Nanobody design against a cyanobacterial nucleotidyl transferase domain protein

The nanobody covered a surface formed mainly by the target's N-terminal helix, which mixes leucines with lysines, and its largely hydrophobic C-terminal strand. The target was a polymerase nucleotidyl transferase domain-containing protein from Cyanophyceae, possibly just one domain of it. All structures and outcomes here were computed, and none comes from an assay.

Target sequence: MRKLDALKLVKSHQEELQKLGVKSLNLFGSVARDQANSQSDVDILVELDESIGFFDFFRIKHYLEDLFQCPVDLGTVDALKEHLRQPILEEAIHVF

Starting nanobody: EVQLVESGGGLVQAGGSLRLSCVASGITEGYYAMAWYRQPPGNERDWVATIFGDDGNYADSVKGRFTVSRDNAKNTLYLQMNSLEPEDTATYYCWDLEDSIWGQGTLVTVSS

Modelled complex:
């Protein structure tokens, strides 16, 4: 997945993702660095509405995997360990 | 090679306005994804706004006060900052998301 393609896909589906409970979305990892290959996962960090449970989390993950046609590594900003937070957020692309 | 140069920073009183500019050189005509970030003194870099084409998205802390825009004829990204508060004091960076290029930053100081 090329970085620009991932950005365009997320942007064009922003309203649907927000309806699913996504408040914000960041790309990071190899896609954000534009170093991904055909075997790479798309690394995504989200902030979710407070009402979102585990079932909704996997629904968002599956929506993104269907959108990208490849595996998605979906995490939440709140779940980041303190020592990983700064390095990941420094490379992350805040889409919305 | 793409280079980004921010300008327009300075000292302003609370309630005031500033317009930041980010001039890109070495960019050919195209569709740009660009962003503004800021780093308050002694703190981590924070997202401010992202623009895709003419559509801007904003951090909650600046929504309604800041507006991102661009002039493609001049390869320039703007950040209009209104109703400035002391917590807006930071070095502001523009970022070209497509090329992963940062500018050198421009300092904004908001005094009470």
């Amino acid at each position: 997945m090329r970085k620009l393609d991932a950005l365009k896909l997320v942007k064009s589906h922003q309203e649907e993702l927000q309806k699913l409970g996504v408040k914000s979305l960041n790309l990071f990892g190899s896609v954000a660095r534009d170093q991904a290959n055909s075997q790479s996962d798309v690394d995504i960090l989200v902030e979710l509405d407070e009402s979102i449970g585990f079932f909704d989390f996997f629904r968002i993950k599956h929506y993104l995997e269907d959108l990208f046609q490849c595996p998605v590594d979906l995490g939440t900003v709140d779940a980041l360990k303190e020592h990983l937070r700064q390095p990941i957020l420094e490379e992350a692309i805040h889409v919305f | 090679e793409v280079q980004l140069v921010e300008s327009g920073g300075g000292l302003v009183q609370a309630g005031g306005s500033l317009r930041l500019s980010c001039v890109a050189s070495g960019i050919t005509e195209g569709y740009y994804a660009m962003a503004w970030y800021r780093q308050p003194p002694g703190n981590e870099r924070d997202w401010v706004a992202t623009i895709f084409g003419d559509d801007g998205n904003y951090a909650d802390s600046v929504k309604g006060r800041f507006t991102v825009s661009r002039d493609n004829a001049k390869n320039t990204l703007y950040l209009q900052m209104n109703s400035l508060e002391p917590e807006d004091t930071a070095t502001y960076y523009c970022w070209d998301l497509e090329d992963s290029i940062w500018g050198q930053g421009t300092l904004v100081t908001v005094s009470s």

Numbering is sequential along each chain, not by an antibody scheme. At the outset, the nanobody's CDR2 lay against target L7, K11, Q14 and H94 to F96, and CDR3 against K3, L4 and I93. Framework residues E44 and W47 touched target Q86 and H94. Every step modified the nanobody and was compared with the best design so far.

The first step made F52I and G53E in CDR2 and L97I in CDR3, and predicted affinity was much higher. I52 kept the phenylalanine's contact with target K11 but not L7 or V95, E53 found no steady partner, and I97 repeated the leucine's packing on target I93 and backbone hydrogen bond to K3. These contacts did not explain the gain. All three substitutions were carried forward.

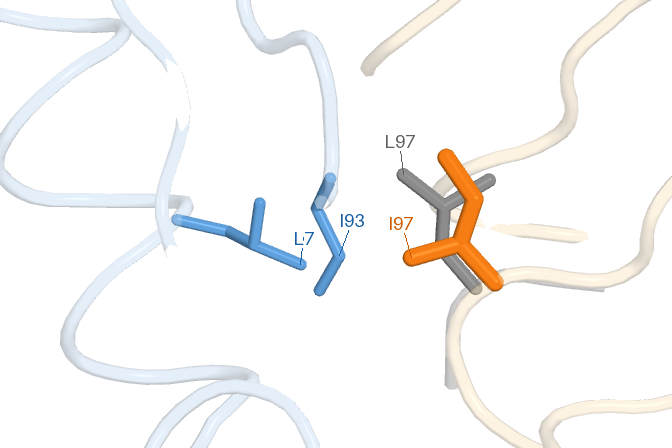
Nanobody L97I near target L7 and I93, with the old side chain gray, the new one orange and target residues blue. These views use one predicted model apiece and draw its polar contacts as dashes; the description keeps to bonds found in a majority of the models.

Next came I52V, D55Y and E98A, and the modelled interface deteriorated. V52 and Y55 both touched target K11, but the aspartate's salt bridge to it was gone. A98, in CDR3, traded a backbone hydrogen bond to target K3 for packing on L4. Losing the charge pair plausibly contributed.

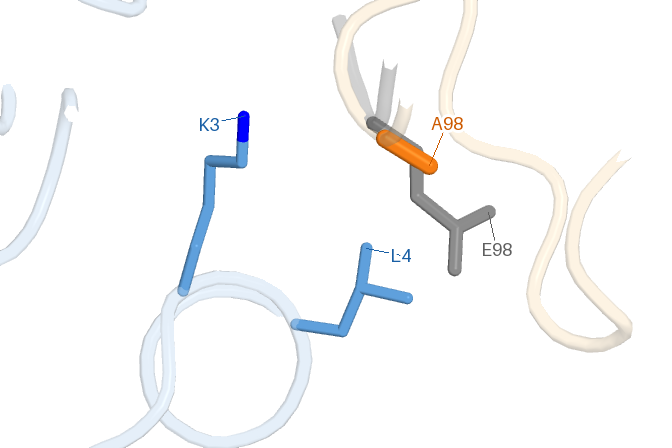
E98A beside target K3 and L4.

With Y32G, N57R and I97Y, the nanobody was far less likely to bind, by the model, and could not be placed reliably. Y32, in CDR1, had rested on target L4 and K8, while N57, in CDR2, had hydrogen-bonded to Q14 and touched F96. Arginine near target K11 or a bulky tyrosine at I93 might each have been unfavorable.

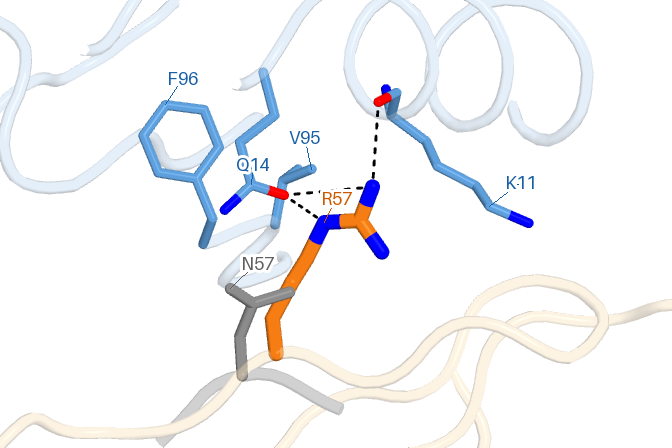
N57R with target K11, Q14, V95 and F96.

T50P with I52T was expected to reduce affinity sharply, and left the pose uncertain. T50, in CDR2, had hydrogen-bonded to the backbone of target H94. Proline lacks its hydroxyl and can distort a strand, while threonine at 52 made a hydrophobic contact more polar.

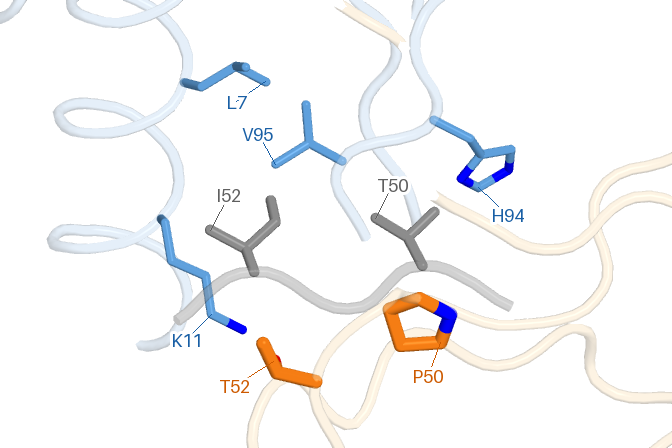
I52T and T50P, laid onto the earlier design's pose, with target L7, K11, H94 and V95.

Y32T with I52V left predicted affinity about the same, and was not kept. T32 touched target L4 but no longer K8, V52 stayed on K11, and nanobody E98 regained L4. The aromatic ring seemed dispensable, and valine was probably not the main problem in the second step.

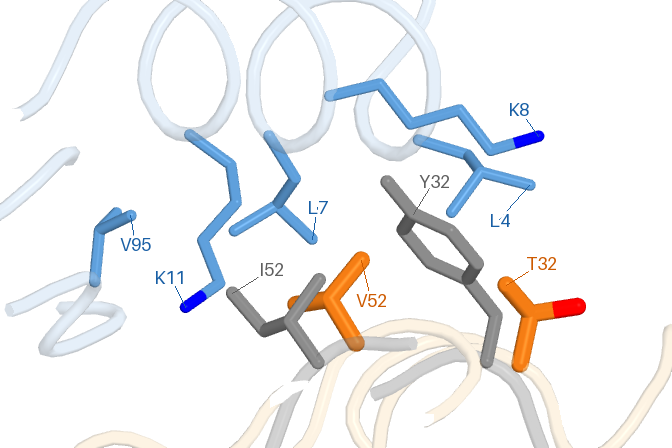
Y32T and I52V with target L4, L7, K8, K11 and V95.

After T50K and I52E, predicted affinity was much lower, with no dependable binding arrangement. Long, charged side chains had replaced both the threonine at target H94 and the isoleucine at K11, possibly where there was too little room or water for them.

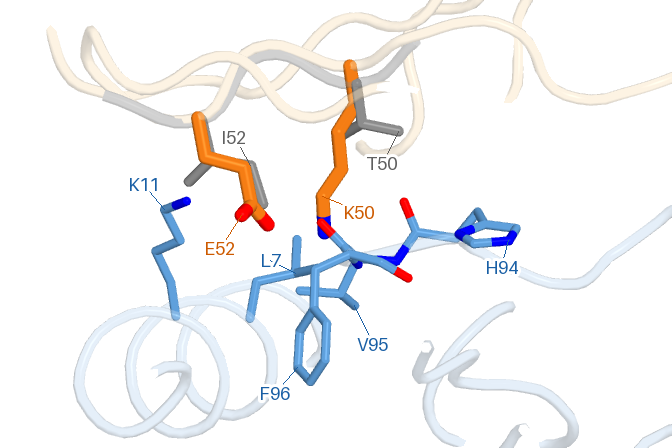
I52E and T50K, overlaid on the earlier pose, with target L7, K11, H94, V95 and F96.

Combining T50S, I97L and S100R made the modelled interface deteriorate severely, and no clear pose emerged. S100, in CDR3, had hydrogen-bonded to target K3, which could repel an arginine. The other two substitutions were conservative, but could not be cleared of blame.

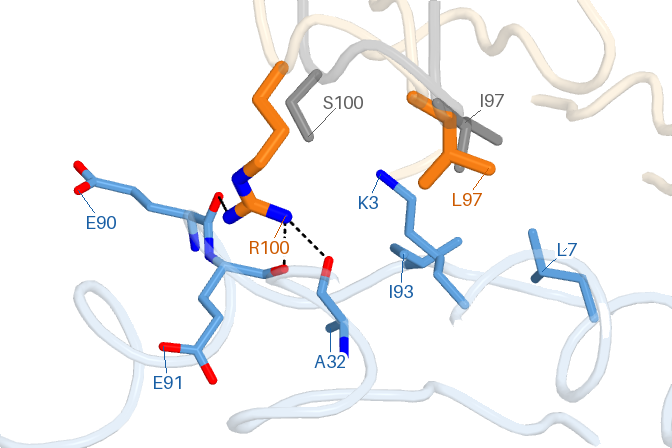
I97L and S100R with target K3, L7, A32, E90, E91 and I93.

A33W, I52V and S100L together were expected to reduce affinity greatly, and the complex was again poorly defined. A33, in CDR1, had only grazed target L7, so tryptophan may have crowded the helix, and leucine could not replace the serine's hydrogen bond to K3.

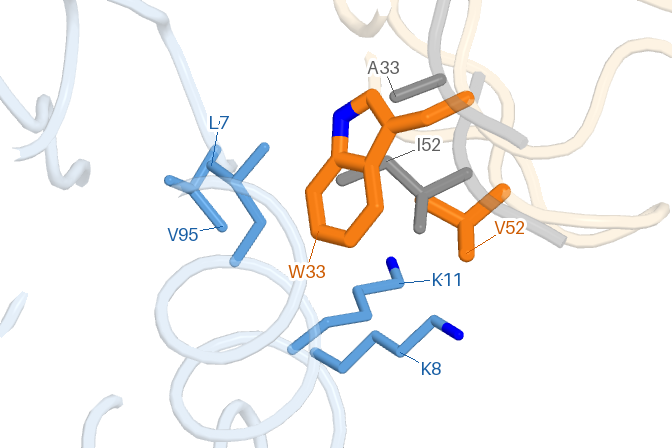
A33W and I52V with target L7, K8, K11 and V95.

The design carrying N57A, W95R and E98Y was less likely to bind, by the model. A57 kept target F96 but lost the hydrogen bond to Q14. In CDR3, R95 exchanged the tryptophan's packing on target A92 and I93 for a hydrogen bond to the A92 backbone, and Y98 added contacts with target R2 and L4. The gains apparently did not offset the losses.

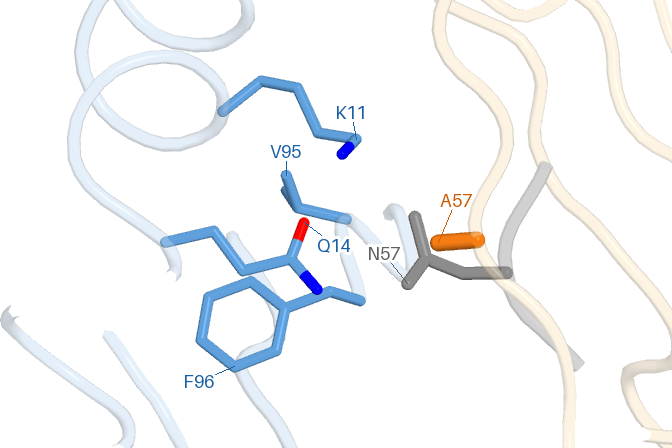
N57A with target K11, Q14, V95 and F96.

With Y32D and N57S, the modelled interface improved, and both were kept. D32 touched target L4 but not K8. S57 stayed on target F96 and hydrogen-bonded to K11 and the V95 backbone instead of Q14. Nanobody I52 now also reached target L7 and K8, and E53 settled against K8, although E98 lost its backbone bond to K3. The smaller side chains may have let CDR2 sit closer to the helix.

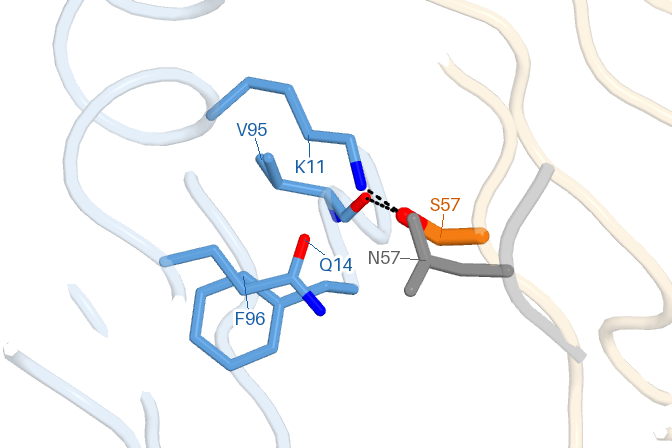
N57S with target K11, Q14, V95 and F96.

A33Q, I52E and S100G gave much lower predicted affinity and no trustworthy pose. Glutamate put a charge where isoleucine had packed on target L7, K8 and K11, glutamine added bulk near L4 and L7, and glycine removed the hydroxyl that met K3. Any of these could have mattered.

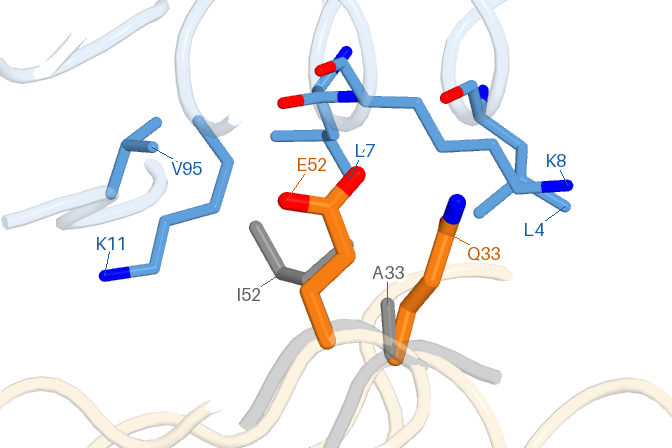
I52E and A33Q, placed on the earlier pose, with target L4, L7, K8, K11 and V95.

Restoring two starting residues, through E53G and I97L, made the design far less likely to bind, by the model. Glycine lost the glutamate's packing and salt bridge with target K8, and nanobody D32 left L4 to pair with that lysine. L97 kept the same contacts with target K3 and I93. Position 53 was the more visible suspect, though side-chain shape at 97 may also have counted.

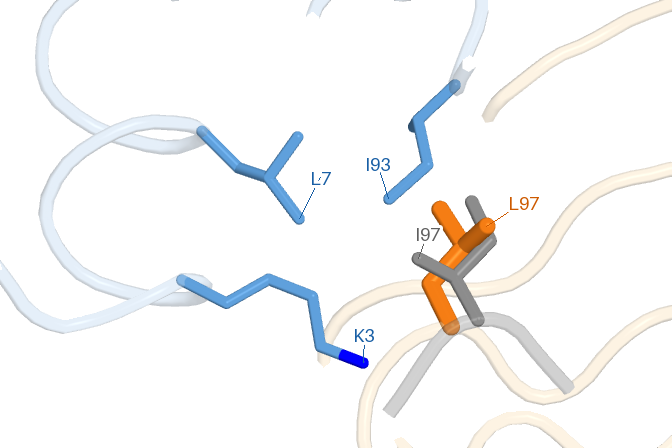
I97L with target K3, L7 and I93.

Y31L in CDR1 and G56P in CDR2 were expected to enhance affinity, and both were carried forward. Neither side chain at 31 held a steady target contact. Whereas G56 had only brushed target K11, P56 made a backbone hydrogen bond to it, and neighboring S57 gained one to Q14. Proline may have steadied the loop, but was not tested alone.

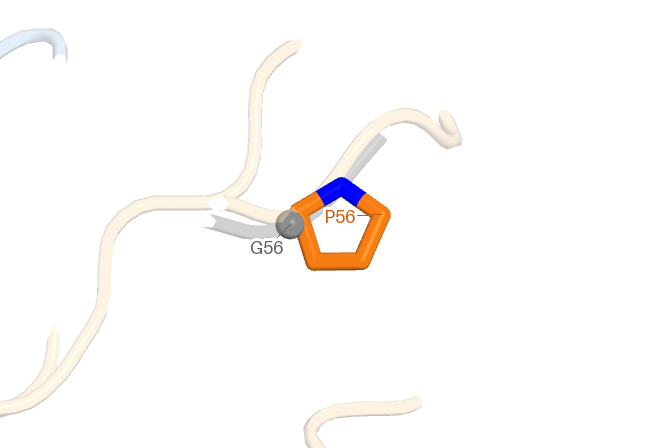
G56P in the nanobody, with no target residue close enough to be drawn.

Swapping the acids, with D32E and E53D, left the modelled interface essentially unchanged, and was not adopted. E32 stayed on target L4 and added a salt bridge to K8, while D53 kept its salt bridge to K8 but lost the packing. Negative charge here seemed to matter more than its exact arrangement.

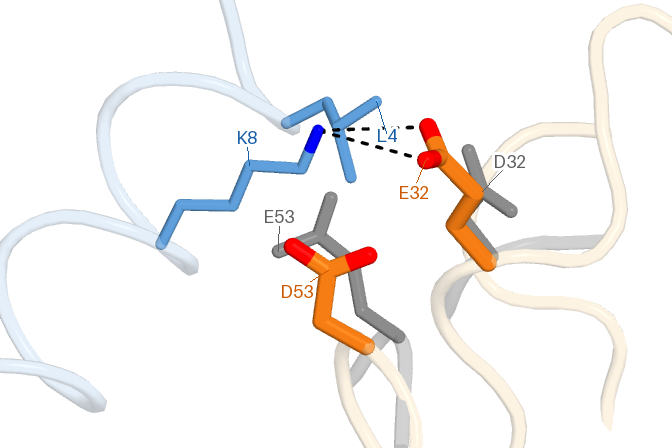
D32E and E53D with target L4 and K8.

Predicted affinity was far lower with T50K, D55R and P56I, and the nanobody's position became uncertain. The threonine that bonded to target H94 was gone, arginine reversed the charge facing K11, and isoleucine removed the proline's constraint on the loop. Repulsion was one likely contributor.

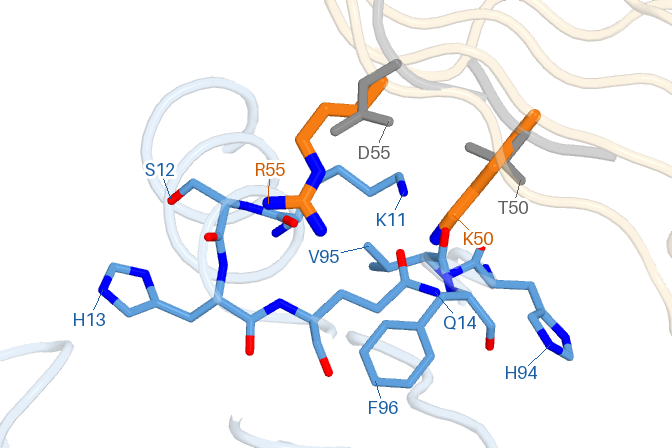
T50K and D55R, superposed on the earlier pose, with target K11 to Q14 and H94 to F96.

Under D32G, I52S and S57T, the modelled interface deteriorated markedly. G32 lost target L4, and S52 barely reached L7, giving up K8 and K11. T57 packed on target K11 and F96 and bonded to the V95 backbone, but lost the serine's hydrogen bonds to K11 and Q14. Nanobody W95 also left I93, so thinner packing probably played a part.

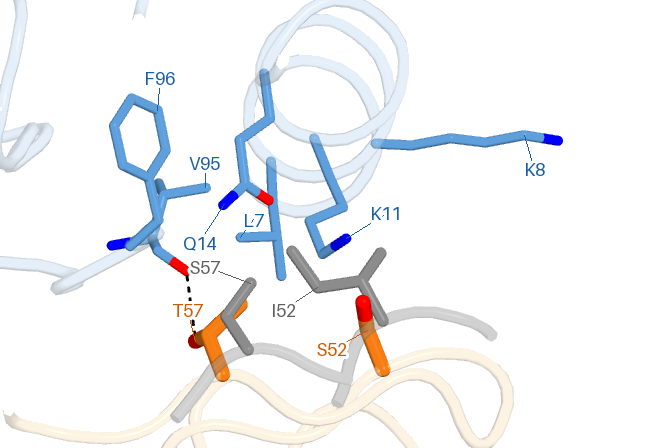
S57T and I52S with target L7, K8, K11, Q14, V95 and F96.

E53W with E98F was expected to reduce affinity substantially. W53 packed on target L4 and K8 without the salt bridge, and F98 kept L4 and added a backbone bond to K3. Nanobody D32 lost L4, and I52 lost K8. Aromatic bulk appeared to be a poor replacement for acids beside this lysine-rich helix.

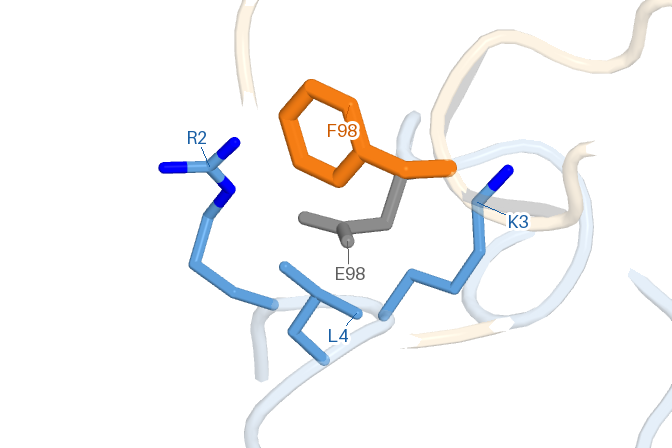
E98F with target R2, K3 and L4.

The best design overall carried Y31L, Y32D, F52I, G53E, G56P, N57S and L97I. It had a confidently modelled interface and much higher predicted affinity than the start.

Final nanobody: EVQLVESGGGLVQAGGSLRLSCVASGITEGLDAMAWYRQPPGNERDWVATIIEDDPSYADSVKGRFTVSRDNAKNTLYLQMNSLEPEDTATYYCWDIEDSIWGQGTLVTVSS

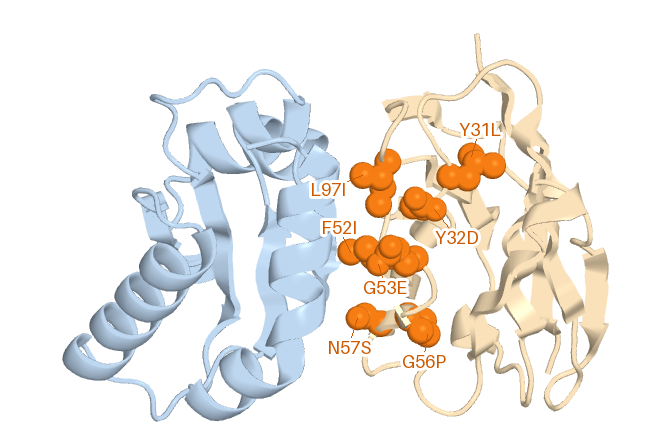
The final complex, with the target pale blue, the nanobody pale orange and side chains that differ from the start as orange spheres.

Because substitutions always came in groups, the preferences at single positions are inferences. Along the target's helix, the predictions favor acids at nanobody positions 53 and 55 to pair with K8 and K11, and a branched hydrophobic residue at 52 to pack on L7 and the lysine stems. They also favor proline at 56 and serine at 57 for hydrogen bonds to K11 and Q14, serine at 100 for K3, and an acid at 32 and glutamate at 98 beside L4. Along the target's strand, they favor keeping T50 on the H94 backbone, W47 on H94 and F96, and W95 and I97 on I93. They argue against polar residues at 52, larger ones at 33, replacing T50, new positive charge near the target's lysines, and trading the acids at 53, 55 and 98 for aromatic rings.